The target is an archaeal DUF1653 domain-containing protein: MEEIKRGIYRDYKGALYMVICVAKYSENLEELVVYKATIGDWNIWAKPKCKFLEEIAVNGKKVPRYKYDGPIPGSR

The starting antibody Fv, numbered sequentially along each chain: VH: QVQLVQSGSELKKPGASVKVSCKASEYTFTDESMNWVKQAPGQGFEWMGWINTESGNPTYAQGFTGRFVFSLDTSVSTAYLQISSLKAEDTATYYCANMVYYAFAYWGQGTTVTVSS VL: DVVMTQTPPSLPVNPGEPASISCRSSQSLTDILGDTYLHWYLQKPGQSPQLLIYKASNGFSGVPDRFSGSGSGTDFTLKISWVEAEDVGVYFCSQSMQFPFTFGGGTKLEIK

Here is the predicted structure of the unmutated complex.
């Protein structure tokens, strides 16, 4: 099972998202990726790990929904 | 101690281009993104964006998505800011900076670009 | 964008006296985990900025203890317990919680 790296991810349109942590949903122990959008969004969101890691079809090709781009700047 | 050393100040005509360098030392260059910050004369600071020093992927703040290009030469631990089609409003001091603790902890000495007819 | 508003814009102070600078953000800079993304810088005349305080209240390495920061949410204060001649310059707050990262307009500290 691949671990989710904390950091900056890009979707296929180039939008940036920051993954803060991975949490467990207490009702069923499903892992949730906790993240926020980098543009125009103050809110913190959660998405099932399998949905975060999924591939999507873009112009007939399967690409990752979110691609890791590196650590959050200054997070050390 | 982290050091960021920038290229010298430049006097340019409108329509010209400039390329500012920022040489990093005393840390692993690819461990930290390089940010660029603009300070117009007598003004505050405007974050221009960063470049991921491992991947080379730039991120530009809105307003800096056109004539501004971030690039790298990792073999000499150097980041670059190129500004094309220079305008009078590009007159400013440009800083490279590293973030630590989510703050701009280390700054280059600044490169003043003056655009005048 | 998060707007950072500093007051006062100019602050004349006698040497040895305290100083206080205010920064207000248009949105909370404190996240759900309690971390605060507000920072203070000093730009001395003719120099690049230097980091003084990170995450609202933490002194950066080499910064004298007479500089302290406080606040959370949208209201923040930088205090200098006593002002020395080398403290002259422009003080800026900044936020790094949301892109684009933004800075306050500055407070110019001057010796009377």
């Amino acid at each position: 099972m691949e671990e989710i790296k904390r950091g900056i991810y890009r979707d296929y349109k180039g939008a940036l998202y920051m993954v803060i942590c991975v949490a467990k949903y207490s009702e069923n122990l499903e892992e949730l990726v906790v993240y926020k959008a980098t543009i125009g969004d103050w809110n913190i969101w959660a998405k099932p790990k399998c949905k975060f890691l999924e591939e999507i079809a873009v112009n007939g090709k399967k690409v990752p929904r979110y691609k890791y781009d590196g650590p959050i700047p200054g997070s050390r | 101690q982290v050091q960021l050393v920038q290229s010298g100040s430049e006097l340019k005509k409108p329509g010209a281009s400039v390329k500012v360098s920022c040489k990093a030392s005393e840390y692993t260059f690819t461990d930290e993104s390089m940010n660029w910050v603009k300070q117009a004369p007598g003004q505050g600071f405007e974050w221009m964006g960063w470049i991921n020093t491992e991947s080379g992927n730039p991120t530009y703040a809105q307003g800096f998505t056109g004539r501004f290009v971030f690039s790298l030469d990792t073999s000499v631990s150097t980041a670059y800011l190129q500004i094309s089609s220079l305008k009078a409003e590009d007159t400013a001091t440009y800083y490279c900076a590293n973030m630590v603790y989510y703050a701009f902890a280390y700054w280059g000495q600044g490169t003043t670009v003056t655009v005048s007819s | 964008d998060v707007v950072m508003t500093q007051t006062p814009p100019s602050l004349p102070v006698n040497p040895g006296e305290p100083a206080s600078i205010s920064c207000r953000s248009s949105q909370s800079l404190t996240d759900i985990l309690g971390d605060t993304y507000l920072h203070w810088y000093l730009q001395k005349p003719g120099q690049s900025p230097q980091l003084l305080i990170y995450k609202a209240s933490n002194g950066f390495s080499g910064v004298p203890d007479r500089f302290s920061g406080s606040g959370s949410g949208t209201d923040f204060t930088l205090k200098i317990s006593w002002v020395e001649a080398e403290d002259v310059g422009v003080y800026f707050c900044s936020q790094s919680m949301q892109f684009p990262f933004t800075f306050g307009g500055g407070t110019k500290l001057e010796i009377k």

All structures and outcomes here are a model's predictions, plausible but never measured.

## Variant 1: heavy 59

Q: What does changing heavy threonine 59 to tryptophan do in CDR-H2?

A: Predicted binding is unchanged. A hydrogen bond to target Arg10 gives way to packing on target Leu16, perhaps an even trade. The parent sequence stays.

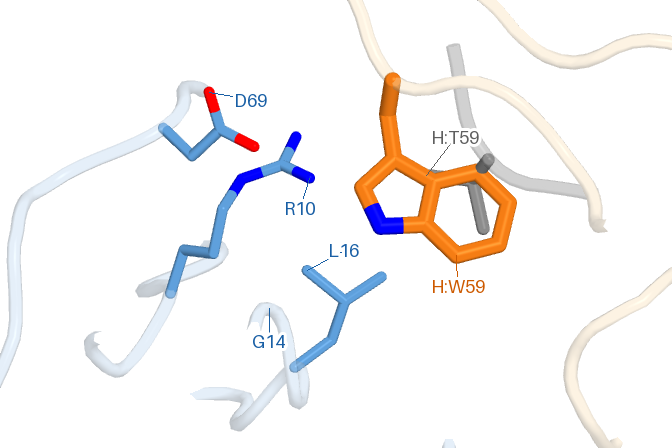
Heavy threonine 59 (old, gray) to tryptophan (new, orange), with target Arg10, Gly14, Leu16 and Asp69 (blue). These views use one predicted model apiece and draw its polar contacts as dashes; the text follows the consensus of the predictions, so the two can differ.

## Variant 2: heavy 58

Q: What about its neighbor, heavy proline 58 to glutamate?

A: The edit is predicted to be harmless, but isn't kept. Both residues hydrogen-bond to target Arg10 through their backbone, which needs no particular side chain.

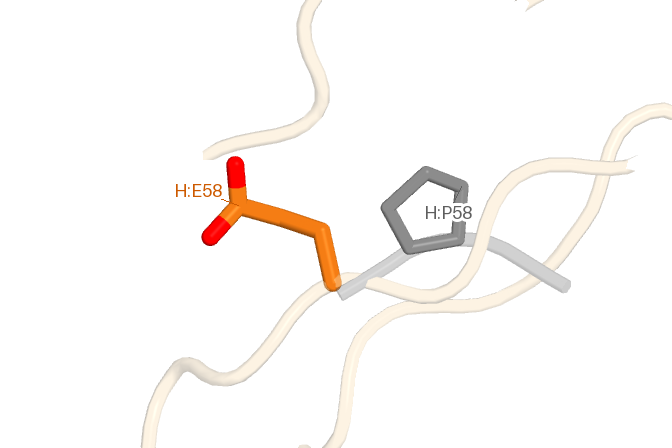
Heavy proline 58 to glutamate, with no target residue close enough to show.

## Variant 3: heavy 102

Q: How does heavy tyrosine 102 to aspartate fare in CDR-H3?

A: It is expected to reduce affinity and is dropped. Tyrosine lies against target Ile72, Gly74 and Ser75, with a backbone-to-backbone hydrogen bond to Gly74. A small, charged aspartate probably cannot replace that ring, though the model cannot place this variant reliably.

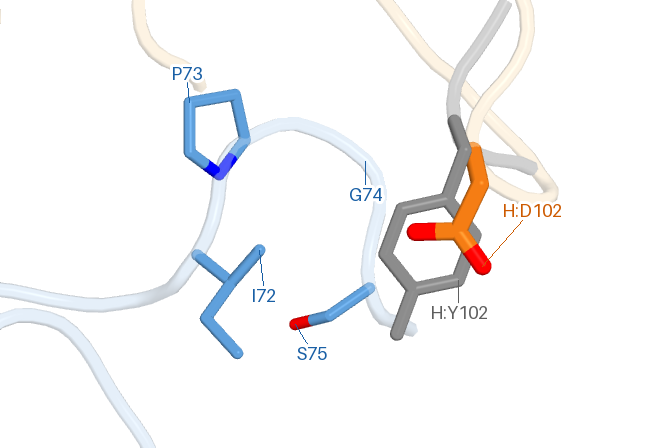
Heavy tyrosine 102 to aspartate, with target Ile72, Pro73, Gly74 and Ser75.

## Variant 4: heavy 50

Q: What follows from heavy tryptophan 50 to tyrosine, in CDR-H2?

A: Predicted binding is improved, and this becomes the parent sequence. Tryptophan touches target Ile8 and Pro73, while tyrosine keeps only Pro73. Aromatic rings pair well with proline and the smaller one may fit better, but the contacts alone don't explain the gain.

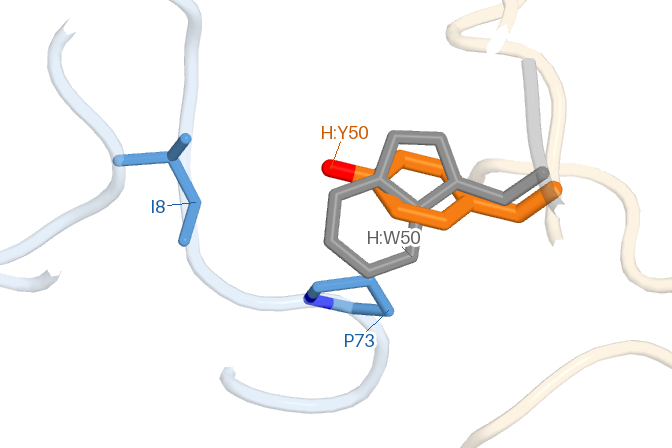
Heavy tryptophan 50 to tyrosine, with target Ile8 and Pro73.

## Variant 5: light 32

Q: Does light isoleucine 32 to leucine matter in CDR-L1?

A: It is predicted to diminish binding, so isoleucine stays. Packing shifts from target Ile20 to Ile44, and light Met97 loses its backbone hydrogen bond to target Lys36. The different branching may nudge nearby loops.

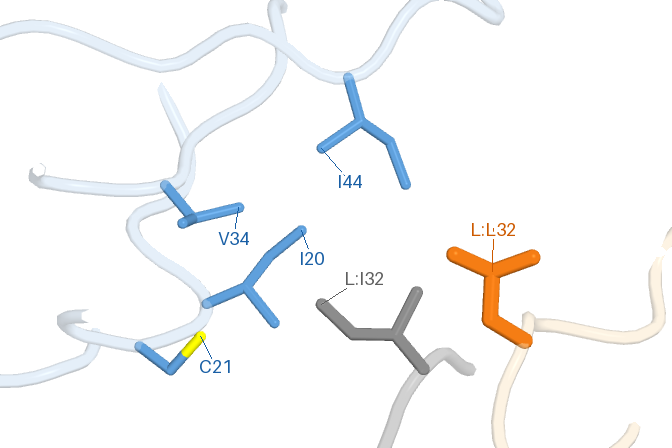
Light isoleucine 32 to leucine, with target Ile20, Cys21, Val34 and Ile44.

## Variant 6: heavy 58

Q: What happens with heavy proline 58 to glycine?

A: No change in affinity is expected, and proline remains. Either residue only grazes target Arg10. As with glutamate, the side chain seems unimportant.

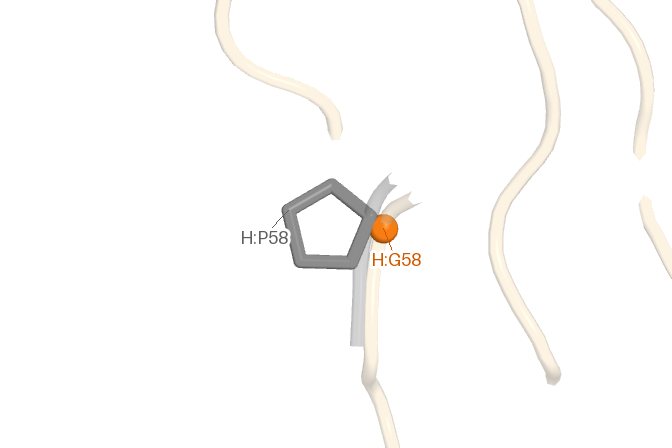
Heavy proline 58 to glycine, with no target residue near enough to draw.

## Variant 7: light 101

Q: And light phenylalanine 101 to tyrosine, in CDR-L3?

A: This is predicted to be harmless, and the parent sequence stands. Phenylalanine brushes target Pro73, tyrosine brushes Ile72 as well, and the added hydroxyl finds no bonding partner on the target.

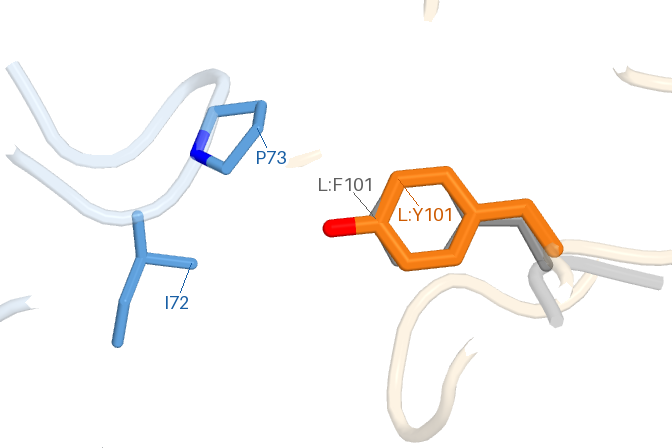
Light phenylalanine 101 to tyrosine, with target Ile72 and Pro73.

## Variant 8: light 33

Q: What comes of light leucine 33 to tyrosine, in CDR-L1?

A: The edit is predicted to be harmful and is discarded. Leucine skims target Arg6, Ile20 and Cys21, whereas tyrosine makes no lasting contact. The ring may fit poorly, although heavy Glu32 gains a salt bridge to target Arg76.

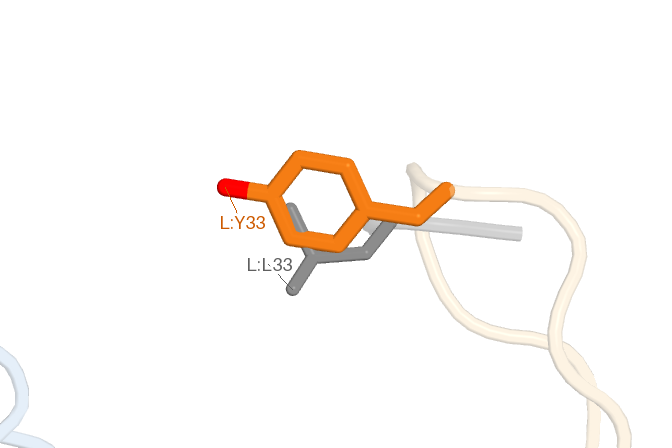
Light leucine 33 to tyrosine, with the old binder overlaid on the new pose and no target residue close enough to show.

## Variant 9: light 37

Q: How about light tyrosine 37 to proline, in the same loop?

A: Predicted binding holds steady, and tyrosine is retained. Proline gives up a hydrogen bond to target Arg6 and settles on nothing else, suggesting that bond contributes little.

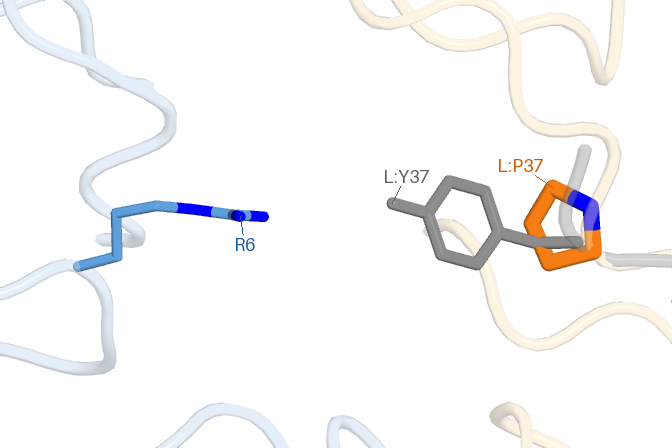
Light tyrosine 37 to proline, with target Arg6.

## Variant 10: heavy 50

Q: What does heavy tyrosine 50 to leucine do?

A: It is expected to reduce affinity, so tyrosine stays. Leucine still meets target Pro73, but heavy Thr59 comes off target Leu16. Since tyrosine also beats tryptophan, both a flat ring and moderate size may matter.

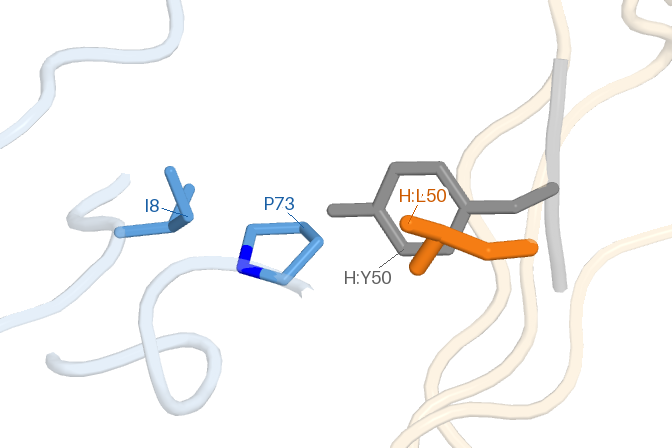
Heavy tyrosine 50 to leucine, with target Ile8 and Pro73.

## Variant 11: light 27

Q: How does light glutamine 27 to tryptophan fare in CDR-L1?

A: It is predicted to boost binding and joins the parent sequence. Both residues rest against target Trp42, but tryptophan's broad ring probably covers it better. Light Gln98 also gains packing on target Lys36.

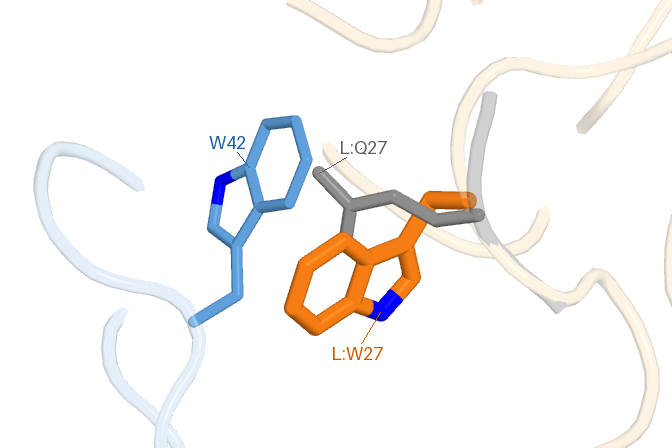
Light glutamine 27 to tryptophan, with target Trp42.

## Variant 12: heavy 101

Q: What about heavy tyrosine 101 to glutamate, in CDR-H3?

A: Predicted binding is unchanged, so the edit is left behind. This position hydrogen-bonds to target Gly74 backbone to backbone, which glutamate does too.

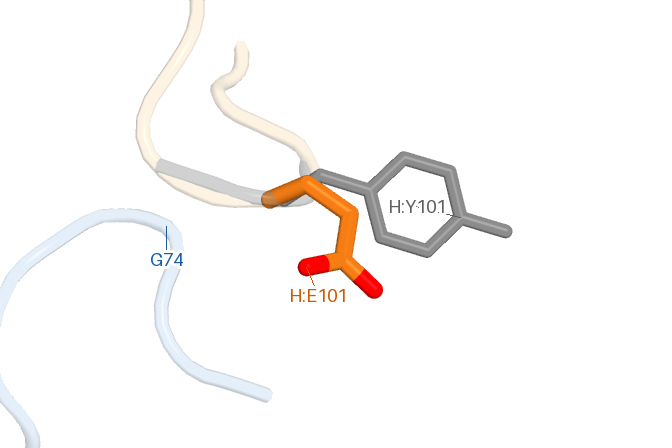
Heavy tyrosine 101 to glutamate, with target Gly74.

## Variant 13: heavy 52

Q: What follows from heavy asparagine 52 to tyrosine, in CDR-H2?

A: The edit is predicted to be helpful and is carried forward. Asparagine hydrogen-bonds to the backbone of target Asp69. Tyrosine lies along Asp69, Gly70 and Pro71, hydrogen-bonding to the backbone of the latter two. Glycine leaves the backbone accessible, which likely suits a ring with a polar tip. Nearby, heavy Asp31 gains a salt bridge to target Arg76, and heavy Glu32 reaches target Pro71 and Gly74.

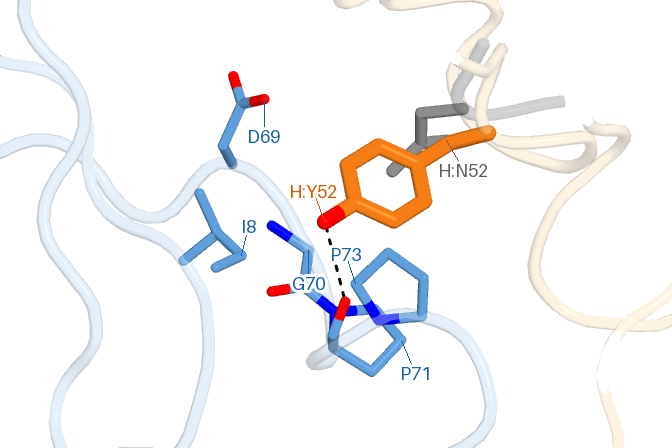
Heavy asparagine 52 to tyrosine, with target Ile8, Asp69, Gly70, Pro71 and Pro73.

## Variant 14: heavy 59

Q: Does heavy threonine 59 to valine make a difference?

A: Affinity is expected to stay about level, and threonine remains. Valine preserves the packing that threonine now makes on target Leu16, but has no hydroxyl for target Arg10. As with tryptophan, that bond seems dispensable. Heavy Asp31 and Glu32 also lose polar contacts, at no evident cost.

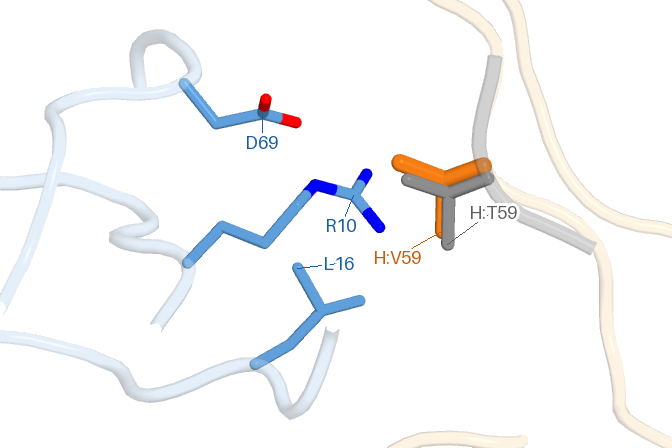
Heavy threonine 59 to valine, with target Arg10, Leu16 and Asp69.

## Variant 15: light 101

Q: What does light phenylalanine 101 to tyrosine do in the current parent sequence?

A: Again it is predicted to be harmless and isn't adopted. Phenylalanine now sits against target Pro73, while tyrosine only grazes Ile72 and Pro73. Light Phe99 also leaves Pro73, and why this looser packing costs nothing is unclear.

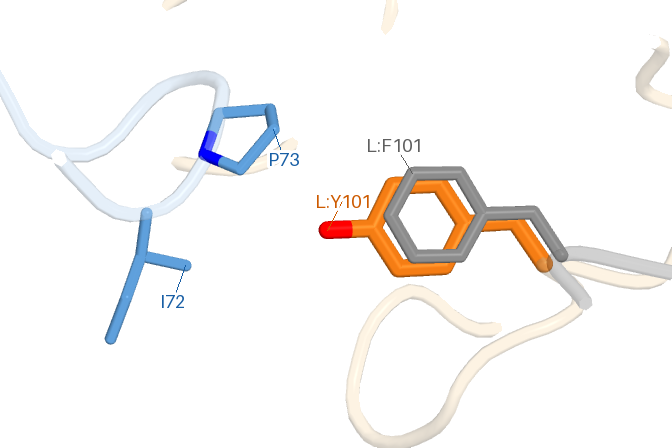
Light phenylalanine 101 to tyrosine, with target Ile72 and Pro73.

## Variant 16: heavy 52

Q: And heavy tyrosine 52 to leucine?

A: Predicted binding is reduced, so tyrosine stays. Leucine hardly reaches target Asp69, Gly70 and Pro71 and has no hydroxyl for their backbone. Heavy Glu32 and Thr59 lose hydrogen bonds too, and new ones from light Gln98 apparently don't compensate.

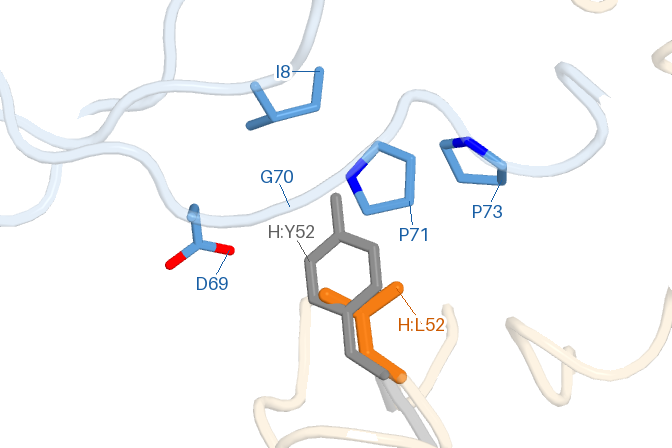
Heavy tyrosine 52 to leucine, with target Ile8, Asp69, Gly70, Pro71 and Pro73.

## Variant 17: light 98

Q: What comes of light glutamine 98 to proline, in CDR-L3?

A: It is predicted to diminish binding and is set aside. Glutamine packs against target Lys36 and Trp42 and hydrogen-bonds to Trp42, while proline keeps only the Trp42 packing. Its rigidity may also reshape the loop: light Met97 loses its bond to target Lys36, and light Phe99 leaves target Ile8 while gaining a backbone bond to Thr38.

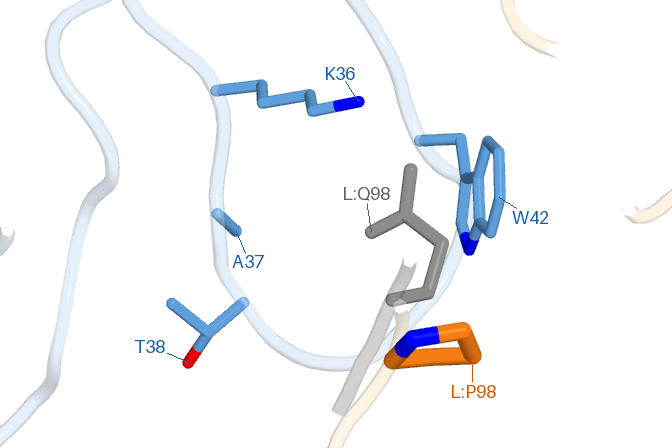
Light glutamine 98 to proline, with target Lys36, Ala37, Thr38 and Trp42.

## What this target wants

The best design is variant 13, which combines heavy Tyr50, heavy Tyr52 and light Trp27. Its predicted binding is greatly improved over the start, and its interface is confidently modelled.

Its sequence: VH: QVQLVQSGSELKKPGASVKVSCKASEYTFTDESMNWVKQAPGQGFEWMGYIYTESGNPTYAQGFTGRFVFSLDTSVSTAYLQISSLKAEDTATYYCANMVYYAFAYWGQGTTVTVSS VL: DVVMTQTPPSLPVNPGEPASISCRSSWSLTDILGDTYLHWYLQKPGQSPQLLIYKASNGFSGVPDRFSGSGSGTDFTLKISWVEAEDVGVYFCSQSMQFPFTFGGGTKLEIK

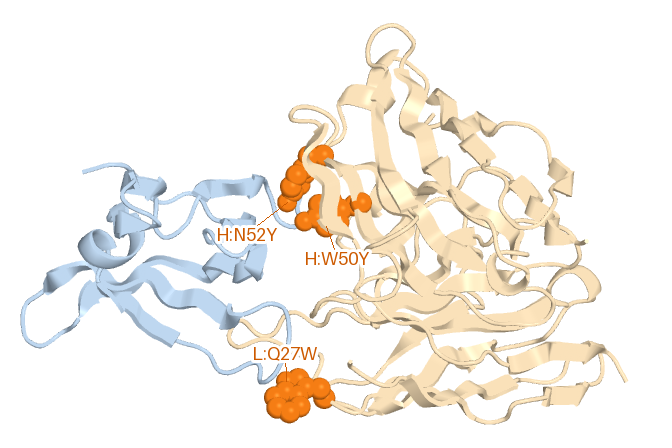
The final complex, with the target pale blue, the binder pale orange and edited side chains as orange spheres.

The predictions favor aromatic rings along the target's Asp69 to Ser75 stretch: heavy Tyr50 on Pro73, heavy Tyr52 on Gly70 and Pro71, and heavy Tyr102 on Ile72, Gly74 and Ser75. Acidic heavy Asp31 and Glu32 sit by target Arg76, though neither was edited.

On the light chain, they favor Trp27 against target Trp42, with polar Gln98 bonding to it too. Light Phe99, also untested, covers target Ile8, Leu16, Thr38 and Pro73.

Heavy 58, 59 and 101 and light 37 and 101 appear tolerant of the edits tried. The predictions argue against leucine at heavy 50 or 52, aspartate at heavy 102, leucine at light 32, tyrosine at light 33 and proline at light 98.